Reading a polar, basic and aromatic site: a minibinder against an RNA 2',3'-cyclic phosphodiesterase

How does a small protein hold on to a surface that is greasy in one spot, positively charged in the next and lined with hydrogen-bonding groups in between? Grease alone leaves the polar groups unsatisfied, and charge alone wastes the aromatic rings. That is the problem posed by our target, an RNA 2',3'-cyclic phosphodiesterase from Bacillaceae, whose family uses a pair of histidines to process RNA ends. All structures and outcomes below are computed: we discuss predicted shifts in binding, and no experiment has tested them.

Target sequence: MEKNPHYFLAVRLPKEAKQLLHEKAEQLKSELKFARWVHPEDYHITLAFLGNASCSQLNRTKELVQKNINGTSVFSLTIQHFGTFGRKDSPRIFWAGLHKEERLHQLRNLVFSACEKAGFQLETRPFSPHITLARKWTGSSSFSPVFLTENNSIEKEPITFEAKDVVLYQTHFEKTPKYEAVATFPLLTE

Starting minibinder: MSEEEKYALLYAEDFFEQNAFKNLDEPVIVASAKDEDGYSYYLVKFGDEWWLFIRRPGFVPLRKL

Computed backbone of the complex, before any changes:
């Protein structure tokens, strides 16, 4: 179907966390004018962007990811602030941020190393975990960071969830939701 | 803009977003070319940065120029 499909590895949010985060995003839509709001089934925390891959590259990636994360236990993450990427007056990305958790960085390093061993040349910028909520500011007025502080219900009611698996996603640019889980790598529950 | 160029821009946006580029801007194809082996090259301006994207069999960013 799709020519040259695109892939990435991510932490998936559980259903309850997706629902709670979606409710907060819906409360903001009347005030924040973004062109595209992310479908809640597409919420994720990217660990490694692979881009295009052949079937053989994907099979090797699956083997190495499973091997590298073997024995990694589930751990909690807390969504507790909002932020933006892009121009301050016209951001490209509105996102939900996470409380610092070293186990997420450790998991990312294991997944990232597995993808490098599978032969991918990955982007080496520092890991900045986030959950994208909306794209491309279109408001007639400049975006004001005051909305982040004045409408900061996520600081008052943070969302805590367990990271239970790593997921290999395929991107379908023409679909909503656009990310298809094509492989899942469970963490250890004990 | 061609269908191939539309997909090149979608790929560029996905690449920059997924890799958490903090100074995101609208990516723009400034130039394109094909070589004798059928590889397509897209010179993409992204804010004050320049990126080369290559397609065959897909889009892979090579390097910030």
């Amino acid at each position: 179907m799709e020519k040259n499909p695109h892939y990435f590895l991510a932490v998936r949010l559980p259903k309850e966390a997706k629902q709670l985060l979606h409710e907060k995003a819906e409360q903001l839509k009347s005030e924040l004018k973004f062109a595209r709001w992310v479908h809640p089934e597409d919420y994720h925390i990217t660990l490694a962007f692979l881009g295009n891959a052949s079937c053989s590259q994907l099979n090797r990636t699956k083997e190495l990811v499973q091997k590298n994360i073997n024995g990694t236990s589930v751990f909690s993450l807390t969504i507790q602030h909002f932020g933006t990427f892009g121009r301050k007056d016209s951001p490209r990305i509105f996102w939900a941020g996470l409380h610092k958790e070293e186990r997420l960085h450790q998991l990312r390093n294991l997944v990232f190393s597995a993808c490098e061993k599978a032969g991918f040349q990955l982007e080496t910028r520092p890991f900045s975990p986030h959950i994208t909520l909306a794209r491309k500011w279109t408001g007639s007025s400049s975006f004001s960071p005051v909305f982040l502080t004045e409408n900061n219900s996520i600081e008052k009611e943070p969302i805590t969830f367990e990271a239970k698996d790593v997921v290999l996603y395929q991107t379908h640019f023409e679909k909503t939701p656009k990310y298809e889980a094509v492989a899942t790598f469970p963490l250890l529950t004990e | 803009m061609s269908e191939e160029e539309k997909y090149a821009l979608l790929y560029a946006e996905d690449f920059f977003e997924q890799n958490a580029f903090k100074n995101l801007d609208e990516p723009v194809i400034v130039a394109s070319a094909k070589d004798e082996d059928g590889y397509s090259y897209y010179l993409v301006k992204f804010g004050d940065e320049w990126w080369l994207f290559i397609r065959r069999p897909g889009f892979v960013p090579l390097r910030k120029l």

The target site offers aromatic residues (F8, F49, F85, F173), basic ones (R92, R125, R135, K136), acidic E123 and E174, and polar H6, H44 and T46. The binder meets it mainly with helix 1 and the loop that follows. On the helix, Y11 lies against H6, F49 and G51, F15 against F49 and E123, and Q18 hydrogen-bonds to H44 and T46, while E17 forms a salt bridge with R135. In the loop, L24 rests on F85, R92 and I93, and E26 forms salt bridges with R92 and K136. This starting design is our first reference; each step is compared with the reference of the moment, which changes only when an edited design ranks better.

The first step makes two edits, F15M in helix 1 and P57D in a distant loop. Together they are predicted to be harmless, with no clear gain, so the reference stays. M15 still lies against the target's F49 but no longer meets E123, and D57 only grazes K3 and N4, where P57 had no lasting contact. Methionine is also large and greasy, which may be why F49 stays covered, but the paired edits cannot be judged separately.

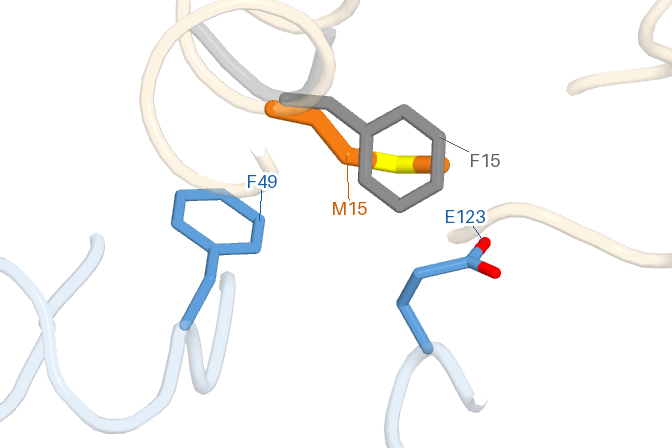
Close-up of F15M, with the old side chain in gray, the new one in orange and the target's F49 and E123 in blue. Each close-up shows one of several predicted models, with close polar atoms joined by dashes; some don't hold up in repeat predictions, and the text doesn't count them.

The next step is L10K, near the start of helix 1. This design is a better predicted binder than the reference and replaces it. L10 rests on the target's F173, a purely greasy contact. K10 keeps that contact and adds a salt bridge with E174. The likely reason is charge: lysine is positive, glutamate is negative, and leucine has nothing to offer the acid.

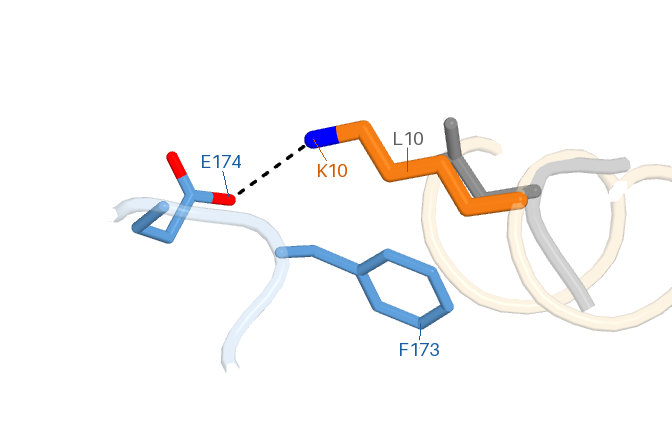
Close-up of L10K, with the target's F173 and E174 drawn.

Now L24V, in the loop after helix 1. It ranks about level with the reference, so K10 is carried forward and V24 is not. L24 touches the target's F85, R92 and I93; V24 keeps the first two and gives up I93. Valine is a smaller greasy side chain, so a little lost reach with most of the contact intact fits a neutral result.

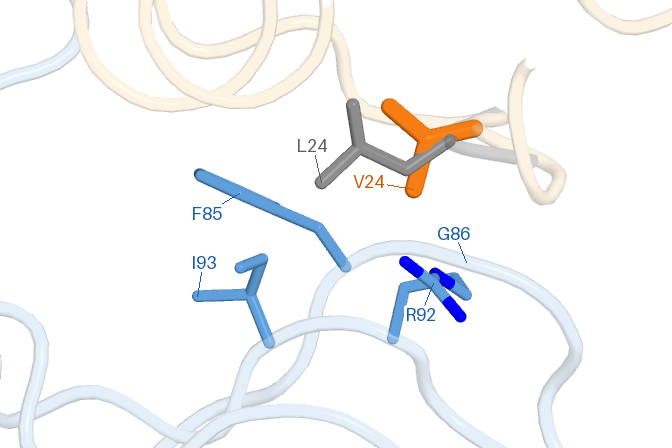
Close-up of L24V, with the target's F85, G86, R92 and I93 drawn.

Q18L follows, in the middle of the helical face. It ranks far worse, and the reference is unchanged. Q18 lies against F8, T46 and F49 on the target and hydrogen-bonds to H44 and T46. L18 still covers F8 and F49, but both hydrogen bonds are gone. Leucine's side chain cannot form them, which probably explains much of the drop: here grease does not stand in for polarity.

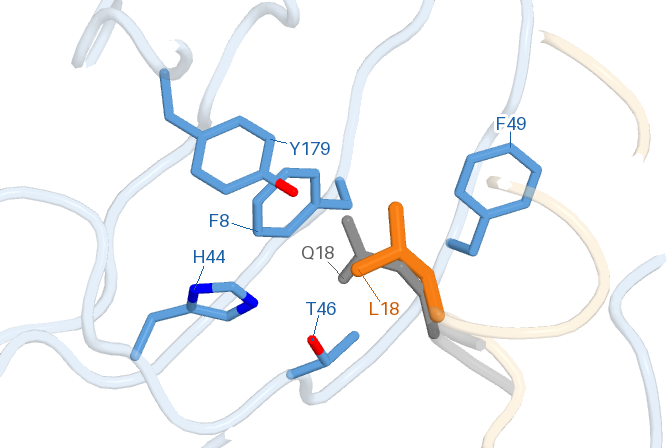
Close-up of Q18L, with the target's F8, H44, T46, F49 and Y179 drawn.

The next step pairs D14E, in helix 1, with R56G, in a loop. The pair underperforms the reference in silico and is set aside. D14 hydrogen-bonds to the target's H6 and lies against F49 and F173. E14 keeps both rings and reaches T171 and Y179 with new hydrogen bonds, but loses H6. G56 only brushes N4, and the binder's E26 loses its salt bridge with K136. Those losses may contribute, though the pair does not show which edit matters.

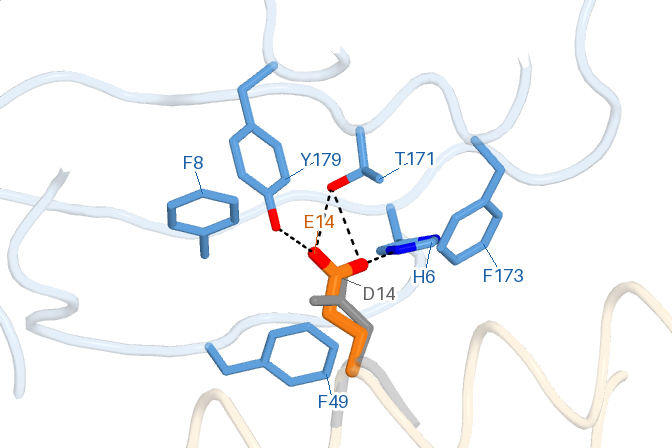
Close-up of D14E, made alongside R56G, with the target's H6, F8, F49, T171, F173 and Y179 drawn.

D14E is then tried alone. It is again expected to be a weaker binder than the reference, which stays. This time E14 keeps the hydrogen bond to the target's H6, stays against F49 and F173, and adds a hydrogen bond to T171. On contacts alone it looks like an improvement, so the contacts do not explain the result. Charge is unchanged; the extra length of glutamate may suit this spot less well, but that is only a guess.

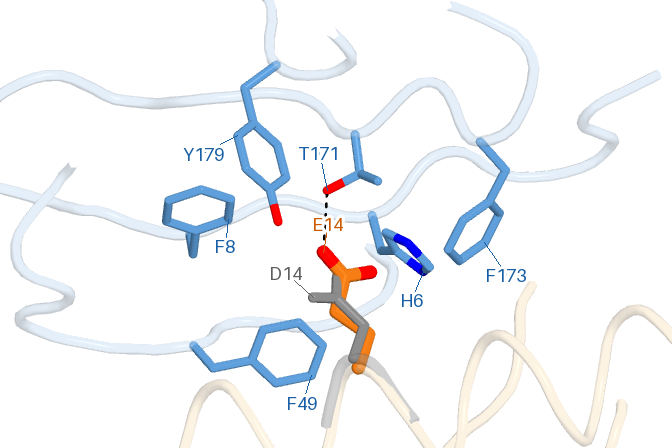
Close-up of D14E made alone, with the target's H6, F8, F49, T171, F173 and Y179 drawn.

F15V returns to the helix position where methionine was tried. It is predicted to be strongly harmful, and F15 stays. V15 keeps F49 but loses E123, and the whole binder shifts on the target. The binder's Y7 loses its hydrogen bonds to N52 and to the backbone of N4, while Y11 trades F49 for F173. Methionine lost E123 too, without a penalty, so that contact alone is a poor explanation. Valine's smaller size, leaving less to hold the helix in place, is a more plausible one.

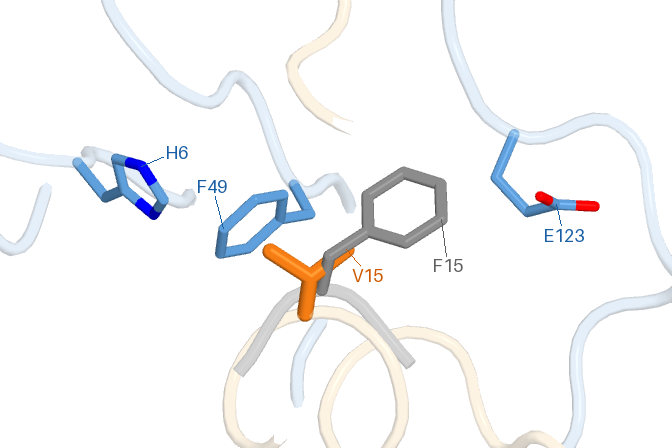
Close-up of F15V, with the target's H6, F49 and E123 drawn.

Two loop edits come next, L24I and E26L. Together they make a far poorer predicted binder, and the reference holds. I24 makes only glancing contact with G86, R87 and R92 on the target, losing F85 and I93. L26 merely grazes R92, where E26 had salt bridges with R92 and K136. Removing a negative charge that faces two positive ones is a likely part of the cost, but the step cannot divide the blame.

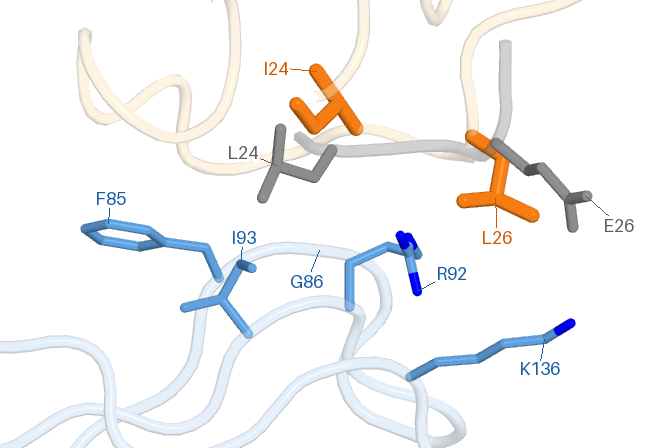
Close-up of L24I and E26L, with the target's F85, G86, R92, I93 and K136 drawn.

R56G is now tested by itself. It ranks worse than the reference, so R56 remains. Neither the arginine nor the glycine has a lasting contact with the target, so the interface gives no explanation. An effect within the binder is possible, since glycine is the most flexible residue, but nothing here demonstrates it.

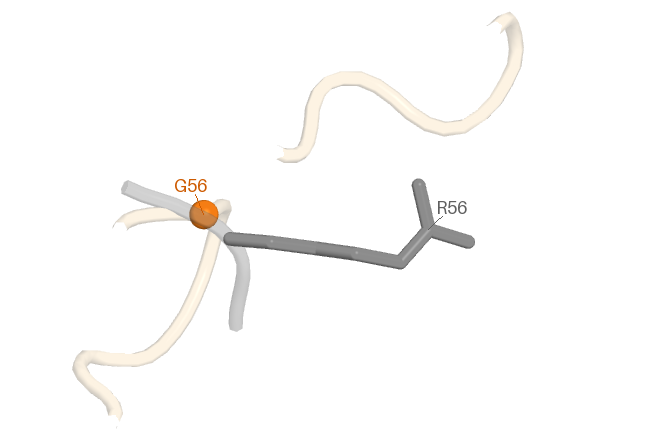
Close-up of R56G, with no target residue near enough to be drawn.

F16V changes a helix residue that does not touch the target. The design is a poorer predicted binder, and the reference is kept. Contacts rearrange elsewhere: the binder's L24 loses F85 and R92, and Y7 loses its hydrogen bond to N52, while Y11, D14 and E17 gain hydrogen bonds to the backbone of N52, to Y179 and to H130. The smaller valine may support the binder's own structure less well, an indirect effect that would fit these changes at a distance.

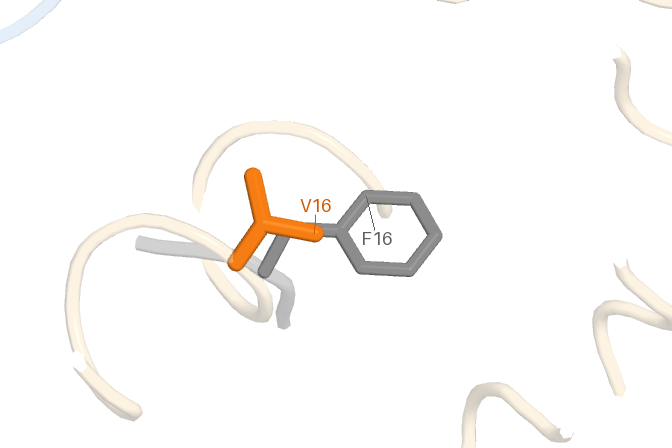
Close-up of F16V, with no target residue near enough to be drawn.

P57I turns to the loop near the end of the chain. It underperforms in silico, and P57 stays. The proline has no lasting target contact; I57 just brushes N4, while the binder's Y7 gains contact with M1. A greasy side chain beside polar N4 has little to gain, but these small changes do not really account for the lower rank.

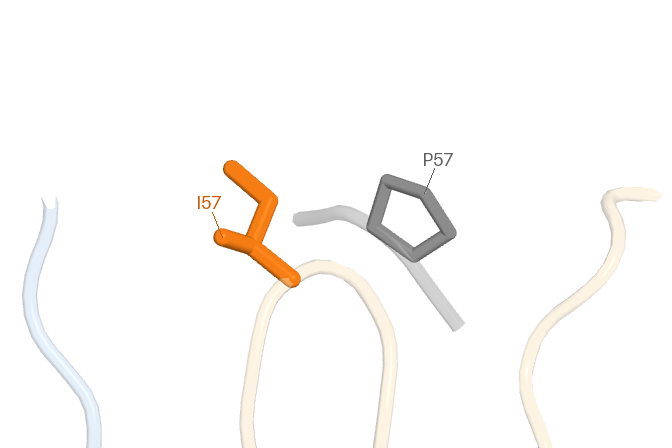
Close-up of P57I, with no target residue near enough to be drawn.

K22D reverses a charge in the loop after helix 1. It is predicted to be harmful, and K22 is retained. Both residues rest on the target's F85 and pair backbone to backbone with G86. D22 also forms a salt bridge with R125, as opposite charges should, yet the binder's E26 loses its own with K136. That exchange may cancel the expected benefit, but it does not fully explain a worse result.

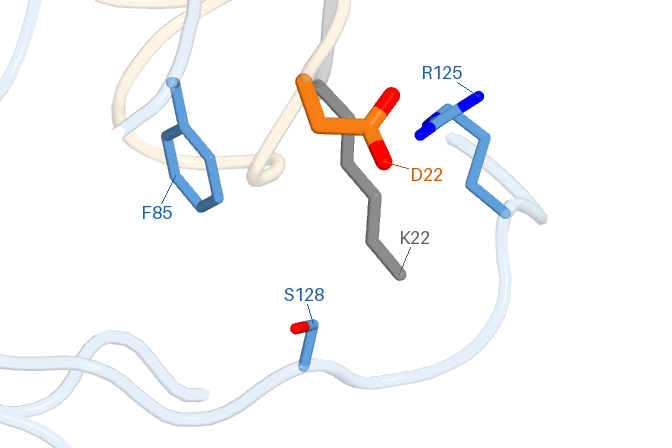
Close-up of K22D, with the target's F85, R125 and S128 drawn.

The next step combines two edits already seen singly, L24V and R56G. The double edit outperforms the reference in silico and becomes the new one, so K10, V24 and G56 now go forward together. V24 moves from F85, R92 and I93 to G86 and R87, and pairs backbone to backbone with R87. G56 only grazes N4. The binder's E17 gains T132 and a backbone hydrogen bond to H130, and D14 gains Y179, while Y7 loses N52, E13 loses its salt bridge with R92 and K22 loses its pairing with G86. Alone, one edit was neutral and the other harmful, so the benefit belongs to the combination. The new contacts near V24 may help, but why the two need each other is not clear.

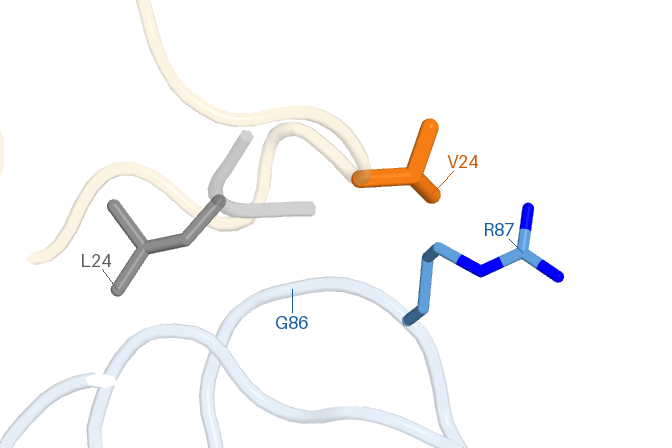
Close-up of L24V, made alongside R56G, with the old binder laid onto the new pose and the target's G86 and R87 drawn.

W51Y changes an aromatic residue in strand 3. It ranks far worse than the new reference, which stands. W51 only skims the target's E123, and Y51 loses even that. So slight a contact seems too little to explain so large a drop; the bulkier tryptophan may matter within the binder itself.

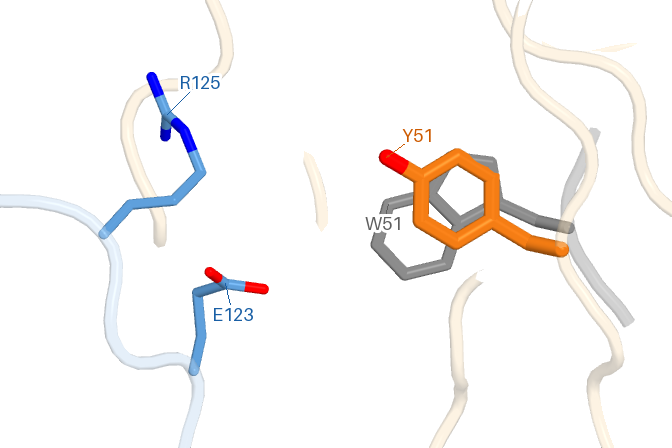
Close-up of W51Y, with the target's E123 and R125 drawn.

P57I is tried again, now beside V24 and G56. Once more it is expected to be a weaker binder, and P57 stays. I57 merely skims N52. Meanwhile the binder's Y7 gains a hydrogen bond to N52, Y11 one to that residue's backbone, and E13 a salt bridge with R36. More contacts accompany a lower rank, so the interface does not supply the reason.

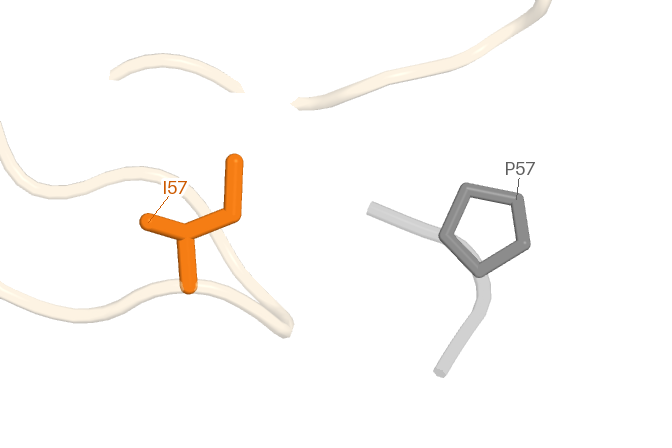
Close-up of P57I, with the old binder laid onto the new pose and no target residue near enough to be drawn.

W51Y and P57I are next made together. The pair is a poorer predicted binder, and the reference is unchanged. Y51 now hydrogen-bonds to the target's E123, and I57 skims N52. The binder's E13 gains R92 and R135, and D14 gains T171, but F15 loses E123, and F21 and N23 lose their backbone hydrogen bonds to R92. Losing that hold on R92 may contribute. A polar contact from Y51 is evidently not enough to make up for the tryptophan.

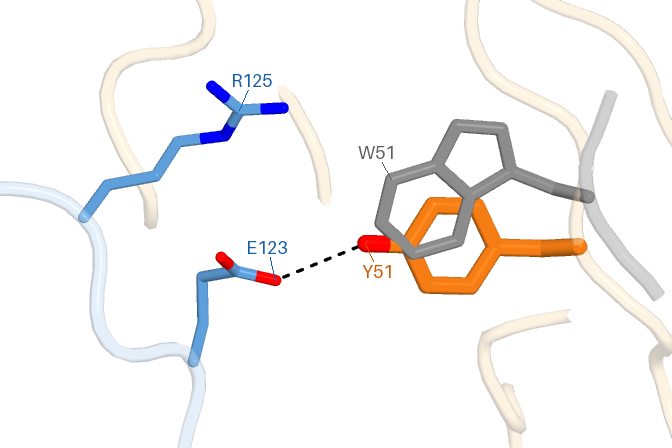
Close-up of W51Y, made alongside P57I, with the target's E123 and R125 drawn.

The last step joins N23D, in the loop, with W51Y. It ranks far worse and is not carried forward. N23 holds R92 through its backbone; D23 loses that bond and only grazes G86, without forming a salt bridge to the arginine. V24 loses its contacts with G86 and R87, although K22 regains its backbone pairing with G86. W51Y alone was already strongly harmful, so the share due to N23D is unknown.

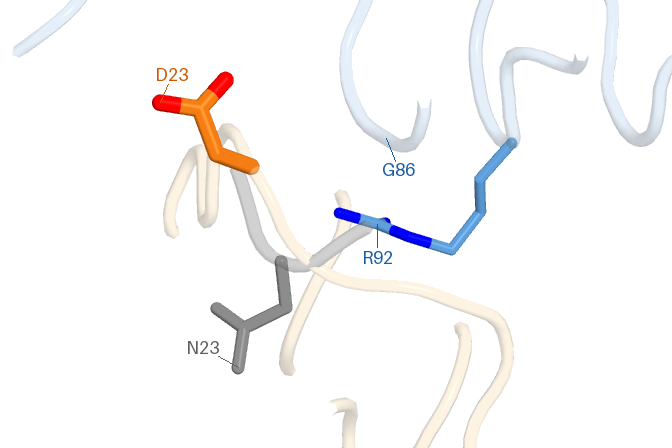
Close-up of N23D, made alongside W51Y, with the target's G86 and R92 drawn.

The best design is therefore the reference carrying L10K, L24V and R56G, and it ranks far better than the starting design in silico.

Final minibinder: MSEEEKYALKYAEDFFEQNAFKNVDEPVIVASAKDEDGYSYYLVKFGDEWWLFIRGPGFVPLRKL

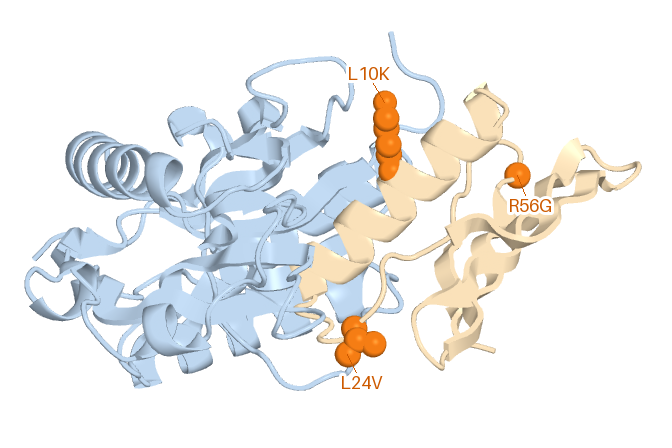
The whole final complex, with the target in pale blue, the binder in pale orange and the side chains that differ from the start as orange spheres.

What do the predictions favor in a binder for this target? Helix 1 carries much of the interface. Position 10 favors a side chain that can cover F173 and also bring positive charge to E174, as lysine does. Position 18 favors glutamine, which can hydrogen-bond to H44 and T46; a purely greasy replacement is best avoided. Position 15 favors a large greasy side chain against F49: phenylalanine serves, methionine was tolerated alongside another edit, and valine appears too small. Position 14 favors aspartate over glutamate, even though glutamate can make more contacts.

In the following loop, position 24 accepts leucine or valine, with valine better only in company with G56; isoleucine was tried only alongside the loss of E26, so its own effect is open. A negative charge at position 26 suits the basic R92 and K136, but this too rests on a paired edit. Lysine at 22 is favored over aspartate, despite the nearby R125.

Some positions matter without much contact. The predictions favor keeping F16, W51 and P57 over the valine, tyrosine and isoleucine tried there, while G56 helps only together with V24. The broader lesson is to match charge and polarity where the target demands it, keep bulk where it covers a ring, and avoid judging an edit by its new contacts alone.